Q: What is the starting design, and how does it sit on its target?

A: It is an antibody Fv facing a DUF1488 domain-containing protein from Parashewanella, possibly just one domain of it. Nothing here was made or measured, so all structures and binding effects are predictions.

Target: MNQSVIFTDSLEFNTKQNTIKFTAQSMGVDIPCYISTKQLSALLNEKVEPEKAMEVAESFRFDIEEHFEEKIDAEEFDENGAVFY

Starting Fv: VH: EVQLQESGPSLVKPSQTLSLTCSVTGDSIKIFVWSWIRKFPGNKLEYMGYIRGNGKTNYHPSLKSRISITRDTSKNQYYLQLNSVTTEDTATYYCARGWLYYWGQGTSVTVSS VL: DIVLTQSPATLSVTPGDSVSLSCRASQSVNTRLHWYQQKSHESPRLLIKYASTLMSGIPSRFSGSGSGTDFTLSINSVETEDFGMYFCQQAQTLPLTFGGGTKLEIK

The predicted pose of the binder on its target:
């Protein structure tokens, strides 16, 4: 049985890239996981304004973290070790 | 500023359906997550379930057979229906935005003959 | 469901005392533990999110600590407006669950 991924509490909004960073921890290593406001808008079927993006991401936290965990388990990392939604 | 206001009957008879409305101002219910919580006599709090901005719902397993959470986005309202109530459903009912970050004022419901 | 056990059930203090309220989880919730205050005839108010993050507008005499299964809400120099109920709530796993509460009352 592999110990699954644990997500930290902090979410970080990058205003230049319009992304929200979730941080996963696996085997003592931090894995950055990104979802864009465009992707959040798709989850909602509604435009997500930047000032609301953090709370929208929080509203989908369980679903987003599950999706990231699936990608981490499947080793779907980019060349920098990050995961994208 | 976001405000949440519960409304509905204060007295419901056993075996009937409890129906409550949460009226939301300040932001659209098409975004975030919107919950119902109740507080029993004796100060026990129970999370009942939610509806997300995209319309998806999730319910506490113990209530799944008799709870329904719905919405009307044109009125910016979401609703609680609890079927087949008993005196054990007597509580103060709250609506909340986000994972319980902002709460309405609550509405007291008594289930009694 | 994750069970949260709060202790003590009632805490009687004099204004100016410093107190600690305990919340214990039946399994790890990491740091996904929130604290609420509920005064008589009011809605719950979020004081501390994620174990230790003080919400905006909450006095600095409130603080939270802990991770895993053991959590503490501390109030340094209790004021008269602090009397009421305090609840912990876990946000790790659905369904969200609450502790049974600690009543903070005047001695």

Numbering is sequential along each chain. Binder residues carry HC (heavy chain) or LC (light chain), and unlabelled residues are the target's.

The HC lies against a helical face. HC Ile31, Phe32 and Asn54 together cover Leu44, Lys52, Val56 and Phe60, while HC Trp99 rests on Glu58, Ser59 and Phe62. HC Asp27, Arg52 and Arg97 form salt bridges with Lys52, Asp63 and Glu55, respectively. LC Arg32 reaches the loop from Phe7 to Asp9 and pairs with Glu65. This design is the first reference, and any variant that improves on the reference takes its place.

Q: What does HC K30R + Y101W do?

A: Predicted affinity is lower. HC Arg30 adds a salt bridge to the existing contact with Glu46, and HC Trp101 leans on Glu58, which the tyrosine only grazes. These apparent gains do not explain the result, and the reference stands.

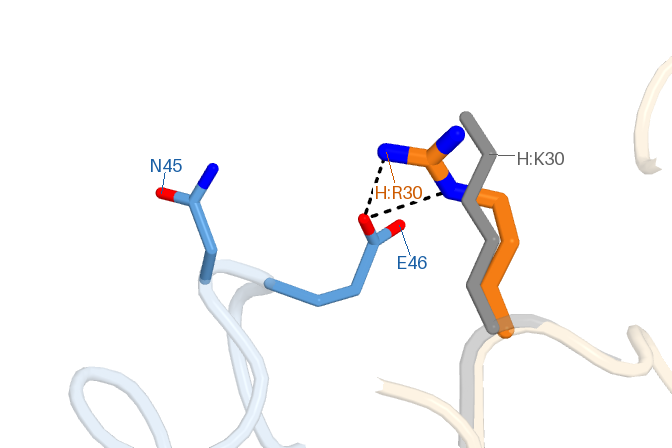
HC K30R near target Asn45 and Glu46, with the old side chain gray, the new one orange and target residues blue. Here and below, any dashes link polar atoms that lie close in one sampled model; the discussion ignores those that don't recur across predictions.

Q: And HC I31M + F32Y?

A: The pair is predicted to be severely damaging, and no reliable pose emerges. In the reference, these CDR-H1 residues cover Leu44, Lys52, Glu55 and Val56. A longer, flexible chain or an added hydroxyl may fit that partly nonpolar surface poorly.

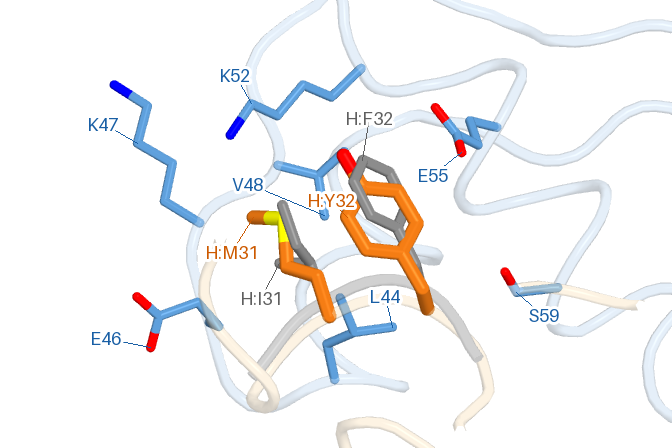
HC I31M + F32Y with target Leu44, Lys52 and Glu55.

Q: How does LC L94E + L96V fare?

A: It is computed to be highly unfavorable, with the binder's placement uncertain. LC Leu94 sits against Phe62, and LC Leu96 brushes the same ring. Putting a charge beside that ring while shortening the other leucine plausibly weakens a hydrophobic contact.

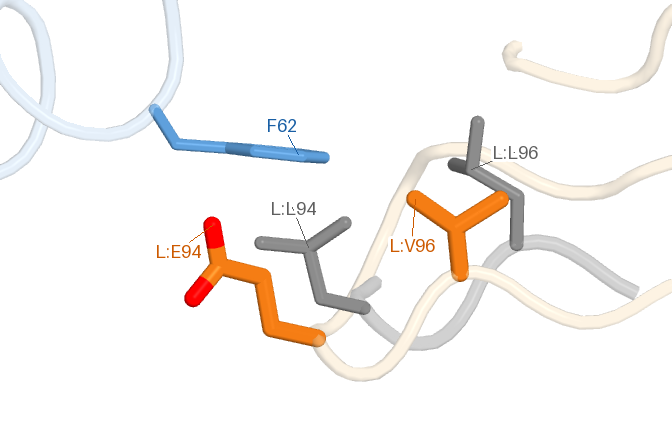
LC L94E + L96V beside target Phe62.

Q: What about HC R52L + LC N30F?

A: This variant is predicted to stabilize the complex and becomes the reference. HC Leu52 keeps the contact with Phe60 but gives up the salt bridge to Asp63, which HC Lys56 takes over. LC Phe30 settles against Ile6, which the asparagine hardly reaches, and HC Tyr101 gains a hydrogen bond to Glu58. Both replacements match nonpolar side chains to nonpolar partners, a likely benefit, though their shares cannot be separated.

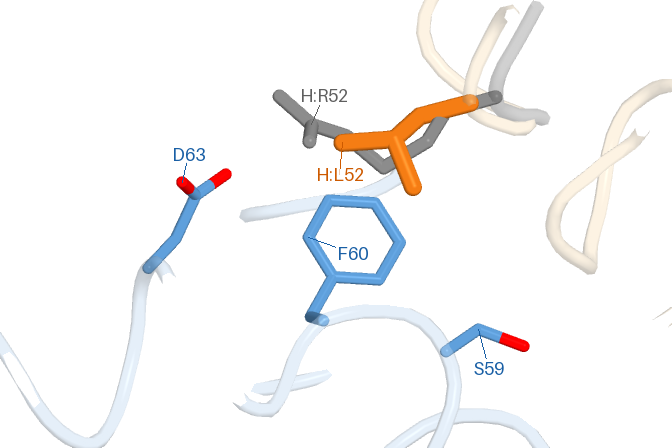
HC R52L with target Ser59, Phe60 and Asp63.

Q: What follows from HC I31V + N54W?

A: Predicted affinity is much lower, and the model finds no dependable arrangement. HC Asn54 normally hydrogen-bonds to the Leu43 backbone while touching Leu44 and Phe60. Tryptophan may be too bulky to do the same, and valine offers Leu44 and Lys52 less surface than HC Ile31.

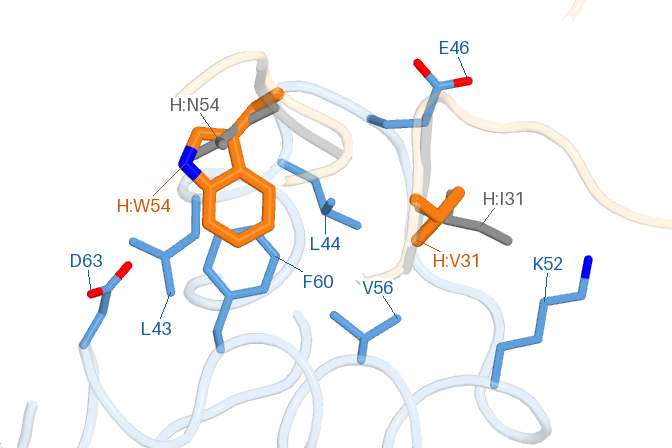
HC I31V + N54W laid onto the reference pose, near target Leu43, Leu44, Lys52 and Phe60.

Q: What happens with HC Y101K + LC R32E?

A: The combination is predicted to destabilize the complex greatly, leaving its geometry unresolved. It removes the tyrosine that bonds to Glu58 and the arginine that holds Glu65 and the backbone of Phe7 and Thr8. A glutamate might suit nearby Arg61, but it would probably be repelled by Asp9 and Glu65.

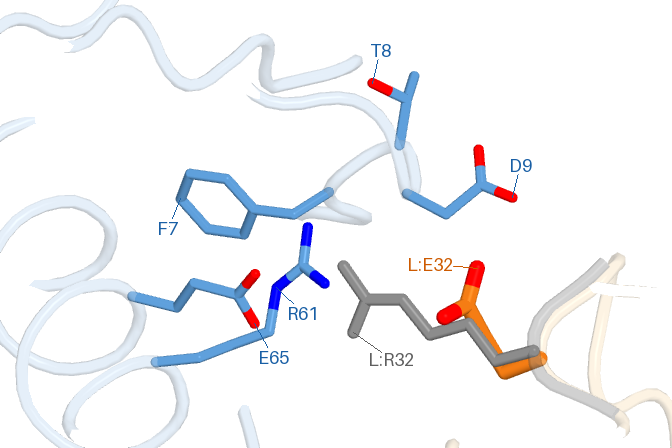
LC R32E laid onto the reference pose, among target Phe7, Thr8, Asp9, Arg61 and Glu65.

Q: And HC K56F + LC L94V?

A: This is computed to be very unfavorable, without a trustworthy pose. Phenylalanine cannot replace the salt bridge from HC Lys56 to Asp63, which may matter because the reference no longer has HC Arg52. The shorter LC Val94 may also fall short of Phe62.

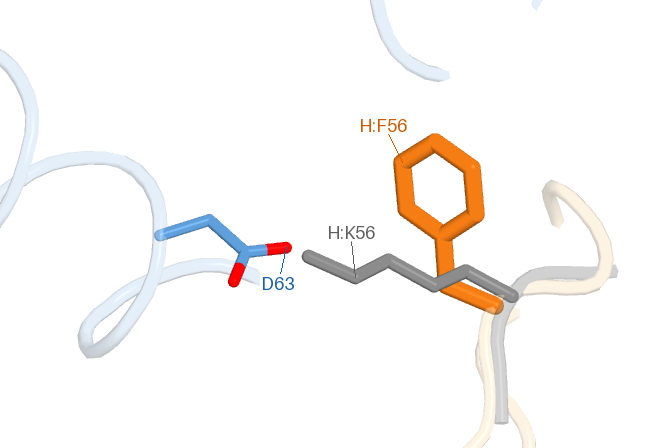
HC K56F laid onto the reference pose, beside target Asp63.

Q: How does HC F32Y + LC A91E compare?

A: Predicted affinity falls sharply, and again no placement is convincing. HC Tyr32 would bring a hydroxyl to the Lys52, Glu55 and Val56 patch. LC Glu91 would put a charge where alanine skims Phe62. Either could be responsible.

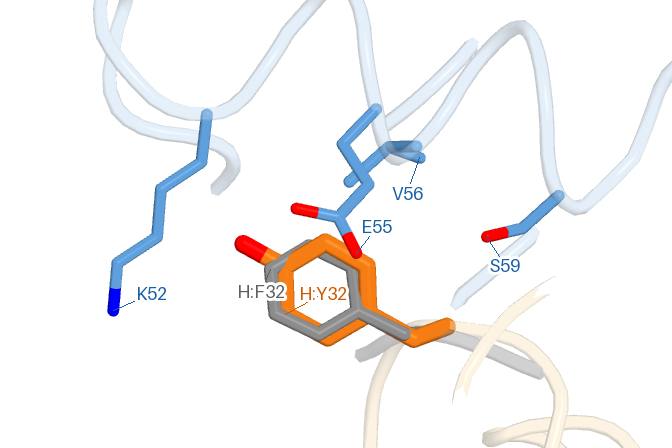
HC F32Y laid onto the reference pose, with target Lys52, Glu55, Val56 and Ser59.

Q: What does LC A91L + Q92R do?

A: It is predicted to be advantageous and is carried forward. Both CDR-L3 positions only graze Phe62, before and after, while HC Tyr101 now packs against Glu58. The direct contacts explain little, so the benefit may come indirectly, through how the loops settle.

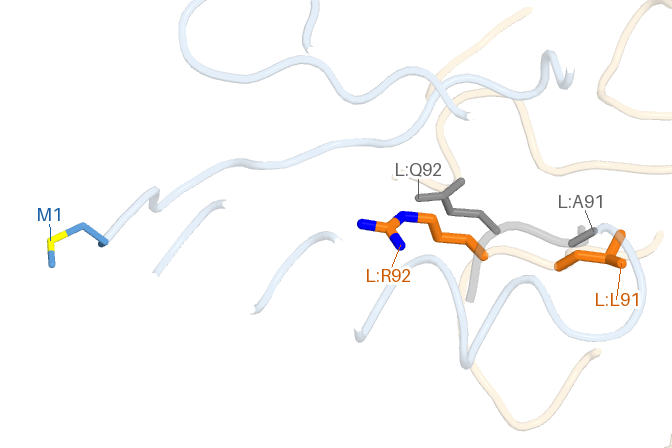
LC A91L + Q92R with target Met1.

Q: What about HC L100I + LC V29I + LC Y50G?

A: The set is computed to be favorable and becomes the reference. LC Tyr50 packs against Asp9 and Glu58 and hydrogen-bonds to Glu58 and Arg61, whereas glycine scarcely meets Asp9. LC Ile29 just reaches Ile6, and HC position 100 has no lasting target contact either way.

Elsewhere, HC Lys30 gains a salt bridge to Glu46 and HC Tyr101 packs against Glu55. LC Arg32 rests on Asp9 but loses its bond to the Thr8 backbone. Removing the ring may let the interface reseat, although no replacement is isolated.

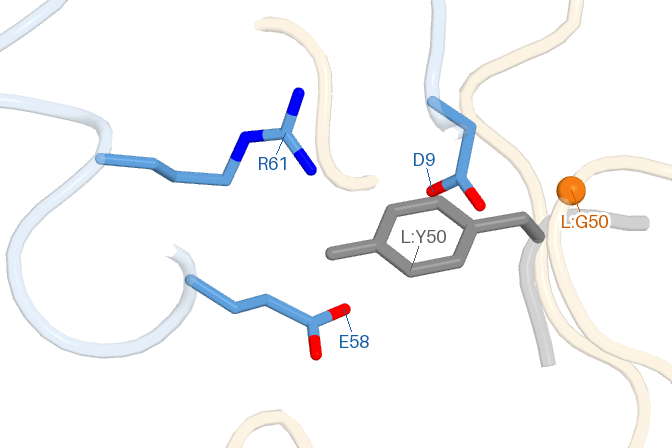
LC Y50G with target Asp9, Glu58 and Arg61.

Q: How does HC I31M + V33F + R97K fare?

A: It is predicted to be very damaging, with no well-defined complex. HC Val33 lies against Ser59 and bonds to it through its backbone, so a ring may crowd that spot. Lysine keeps the charge of HC Arg97 but perhaps not its reach to Glu55, and methionine again alters the contact with Leu44 and Lys52.

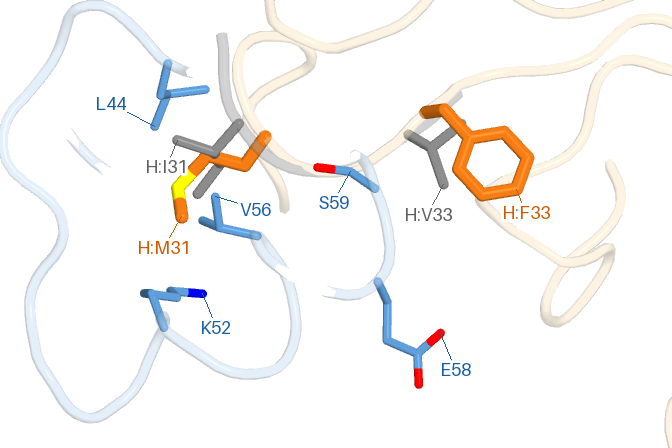
HC I31M + V33F near target Leu44, Lys52, Val56 and Ser59.

Q: And HC K30W + LC T31H + LC L94Y?

A: Predicted affinity is far lower, and the pose is uncertain. Tryptophan cannot keep the HC Lys30 salt bridge to Glu46. Histidine adds bulk where LC Thr31 brushes Asp9, and tyrosine may not fit against Phe62 as LC Leu94 does.

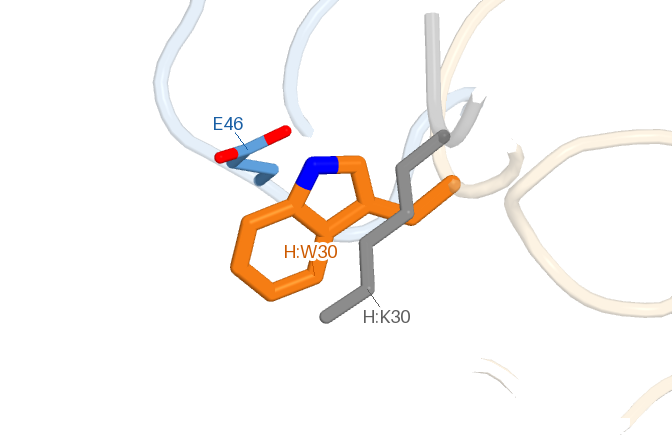
HC K30W beside target Glu46.

Q: What comes of HC F32Y + HC Y101D + LC G50Y?

A: This variant is predicted to destabilize the complex substantially. HC Tyr32 hydrogen-bonds to Lys52 and Glu55 but lacks the phenylalanine's packing on Lys52 and Val56. HC Asp101 loses contact with Glu55 and Glu58, plausibly through charge repulsion. The restored LC Tyr50 regains its old contacts, while LC Arg32 stops packing against Asp9 and Arg61, and LC Lys49 loses a salt bridge to Asp9. The added hydrogen bonds apparently do not offset these losses.

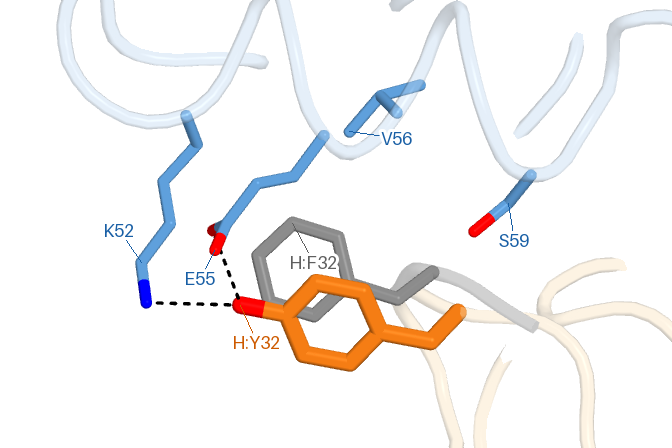
HC F32Y with target Lys52, Glu55, Val56 and Ser59.

Q: What does LC F30E + K49S do?

A: It is computed to be unfavorable. LC Glu30 still touches Ile6 but loses the ring's contact with Thr8, and LC Arg92 comes away from Ile6. In the framework, LC Lys49 bridges Asp9 and Glu58 despite lying near Arg61, whereas serine makes no lasting contact. Reduced packing and lost charge pairing probably both contribute.

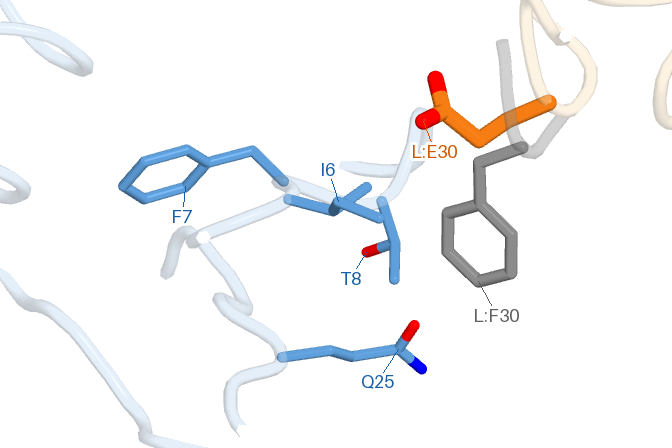
LC F30E near target Ile6, Phe7, Thr8 and Gln25.

Q: And HC G53D + Y101L?

A: The pair is predicted to be highly damaging. HC Gly53 skims Leu44 and Phe60, but aspartate grazes only Leu44. HC Leu101 retains neither the tyrosine's packing on Glu55 and Glu58 nor its hydrogen bond. HC Asp27 and Lys30 also lose their salt bridges to Lys52 and Glu46, suggesting that the disturbance spreads to CDR-H1.

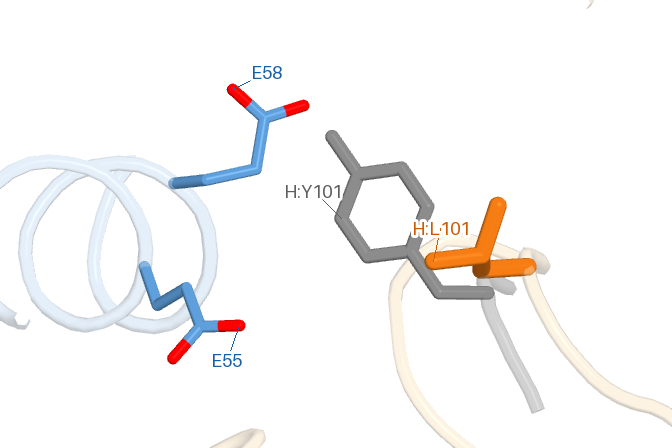
HC Y101L with target Glu55 and Glu58.

Q: How does HC L52D + R97I + G98D compare?

A: Predicted affinity drops steeply, with no credible pose. HC Asp52 replaces a nonpolar contact on Phe60 with a negative charge near Asp63. HC Ile97 cannot form the salt bridge to Glu55, and HC Asp98 adds another acid near that glutamate. Repulsion is a reasonable explanation.

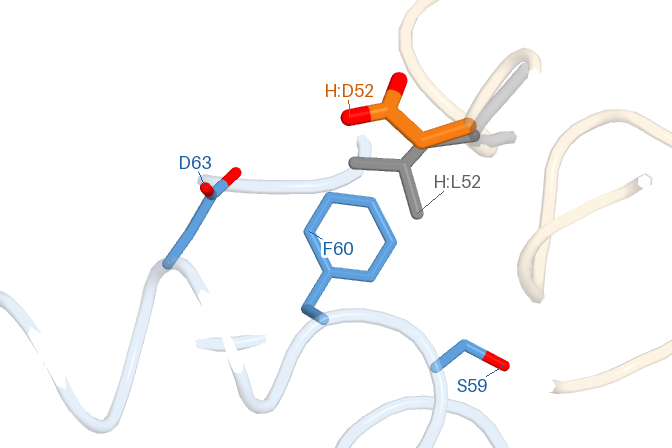
HC L52D laid onto the reference pose, with target Ser59, Phe60 and Asp63.

Q: Which design is best overall?

A: It carries HC R52L + L100I and LC V29I + N30F + Y50G + A91L + Q92R. Its predicted affinity is much higher than the starting design's, and its interface is modelled with confidence.

Final Fv: VH: EVQLQESGPSLVKPSQTLSLTCSVTGDSIKIFVWSWIRKFPGNKLEYMGYILGNGKTNYHPSLKSRISITRDTSKNQYYLQLNSVTTEDTATYYCARGWIYYWGQGTSVTVSS VL: DIVLTQSPATLSVTPGDSVSLSCRASQSIFTRLHWYQQKSHESPRLLIKGASTLMSGIPSRFSGSGSGTDFTLSINSVETEDFGMYFCQQLRTLPLTFGGGTKLEIK

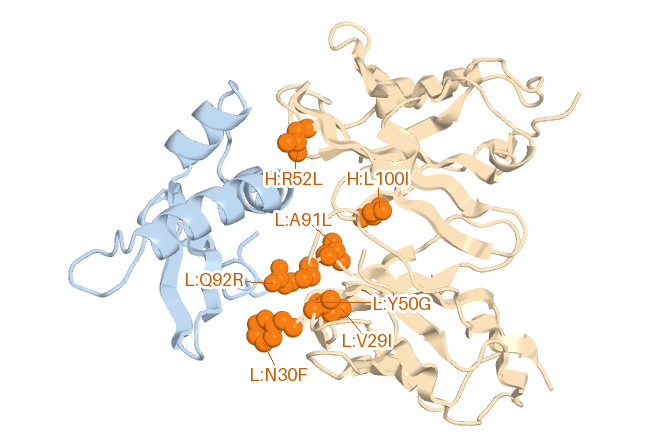
The final complex, with the target pale blue, the binder pale orange and side chains that differ from the start as orange spheres.

Q: What does this target want from a binder?

A: The predictions favor closely fitted nonpolar side chains on its hydrophobic patches: HC Ile31 and Phe32 over Leu44 and Val56, HC Leu52 on Phe60, HC Trp99 and LC Leu94 and Leu96 around Phe62, and LC Phe30 on Ile6.

They also favor positive partners for its acids: HC Lys30 for Glu46, HC Lys56 for Asp63, HC Arg97 for Glu55, LC Arg32 for Glu65, and LC Lys49 for Asp9 and Glu58. HC Asp27 complements Lys52. HC Val33, Asn54 and Tyr101 supply hydrogen bonds, and the best design leaves room at LC position 50.

The predictions argue against new acidic residues near the target's acids or Phe62, extra bulk at HC positions 33 and 54, and replacing HC Ile31, Phe32, Tyr101 or LC Leu94. Since every variant combines replacements, these preferences for individual positions remain inferences.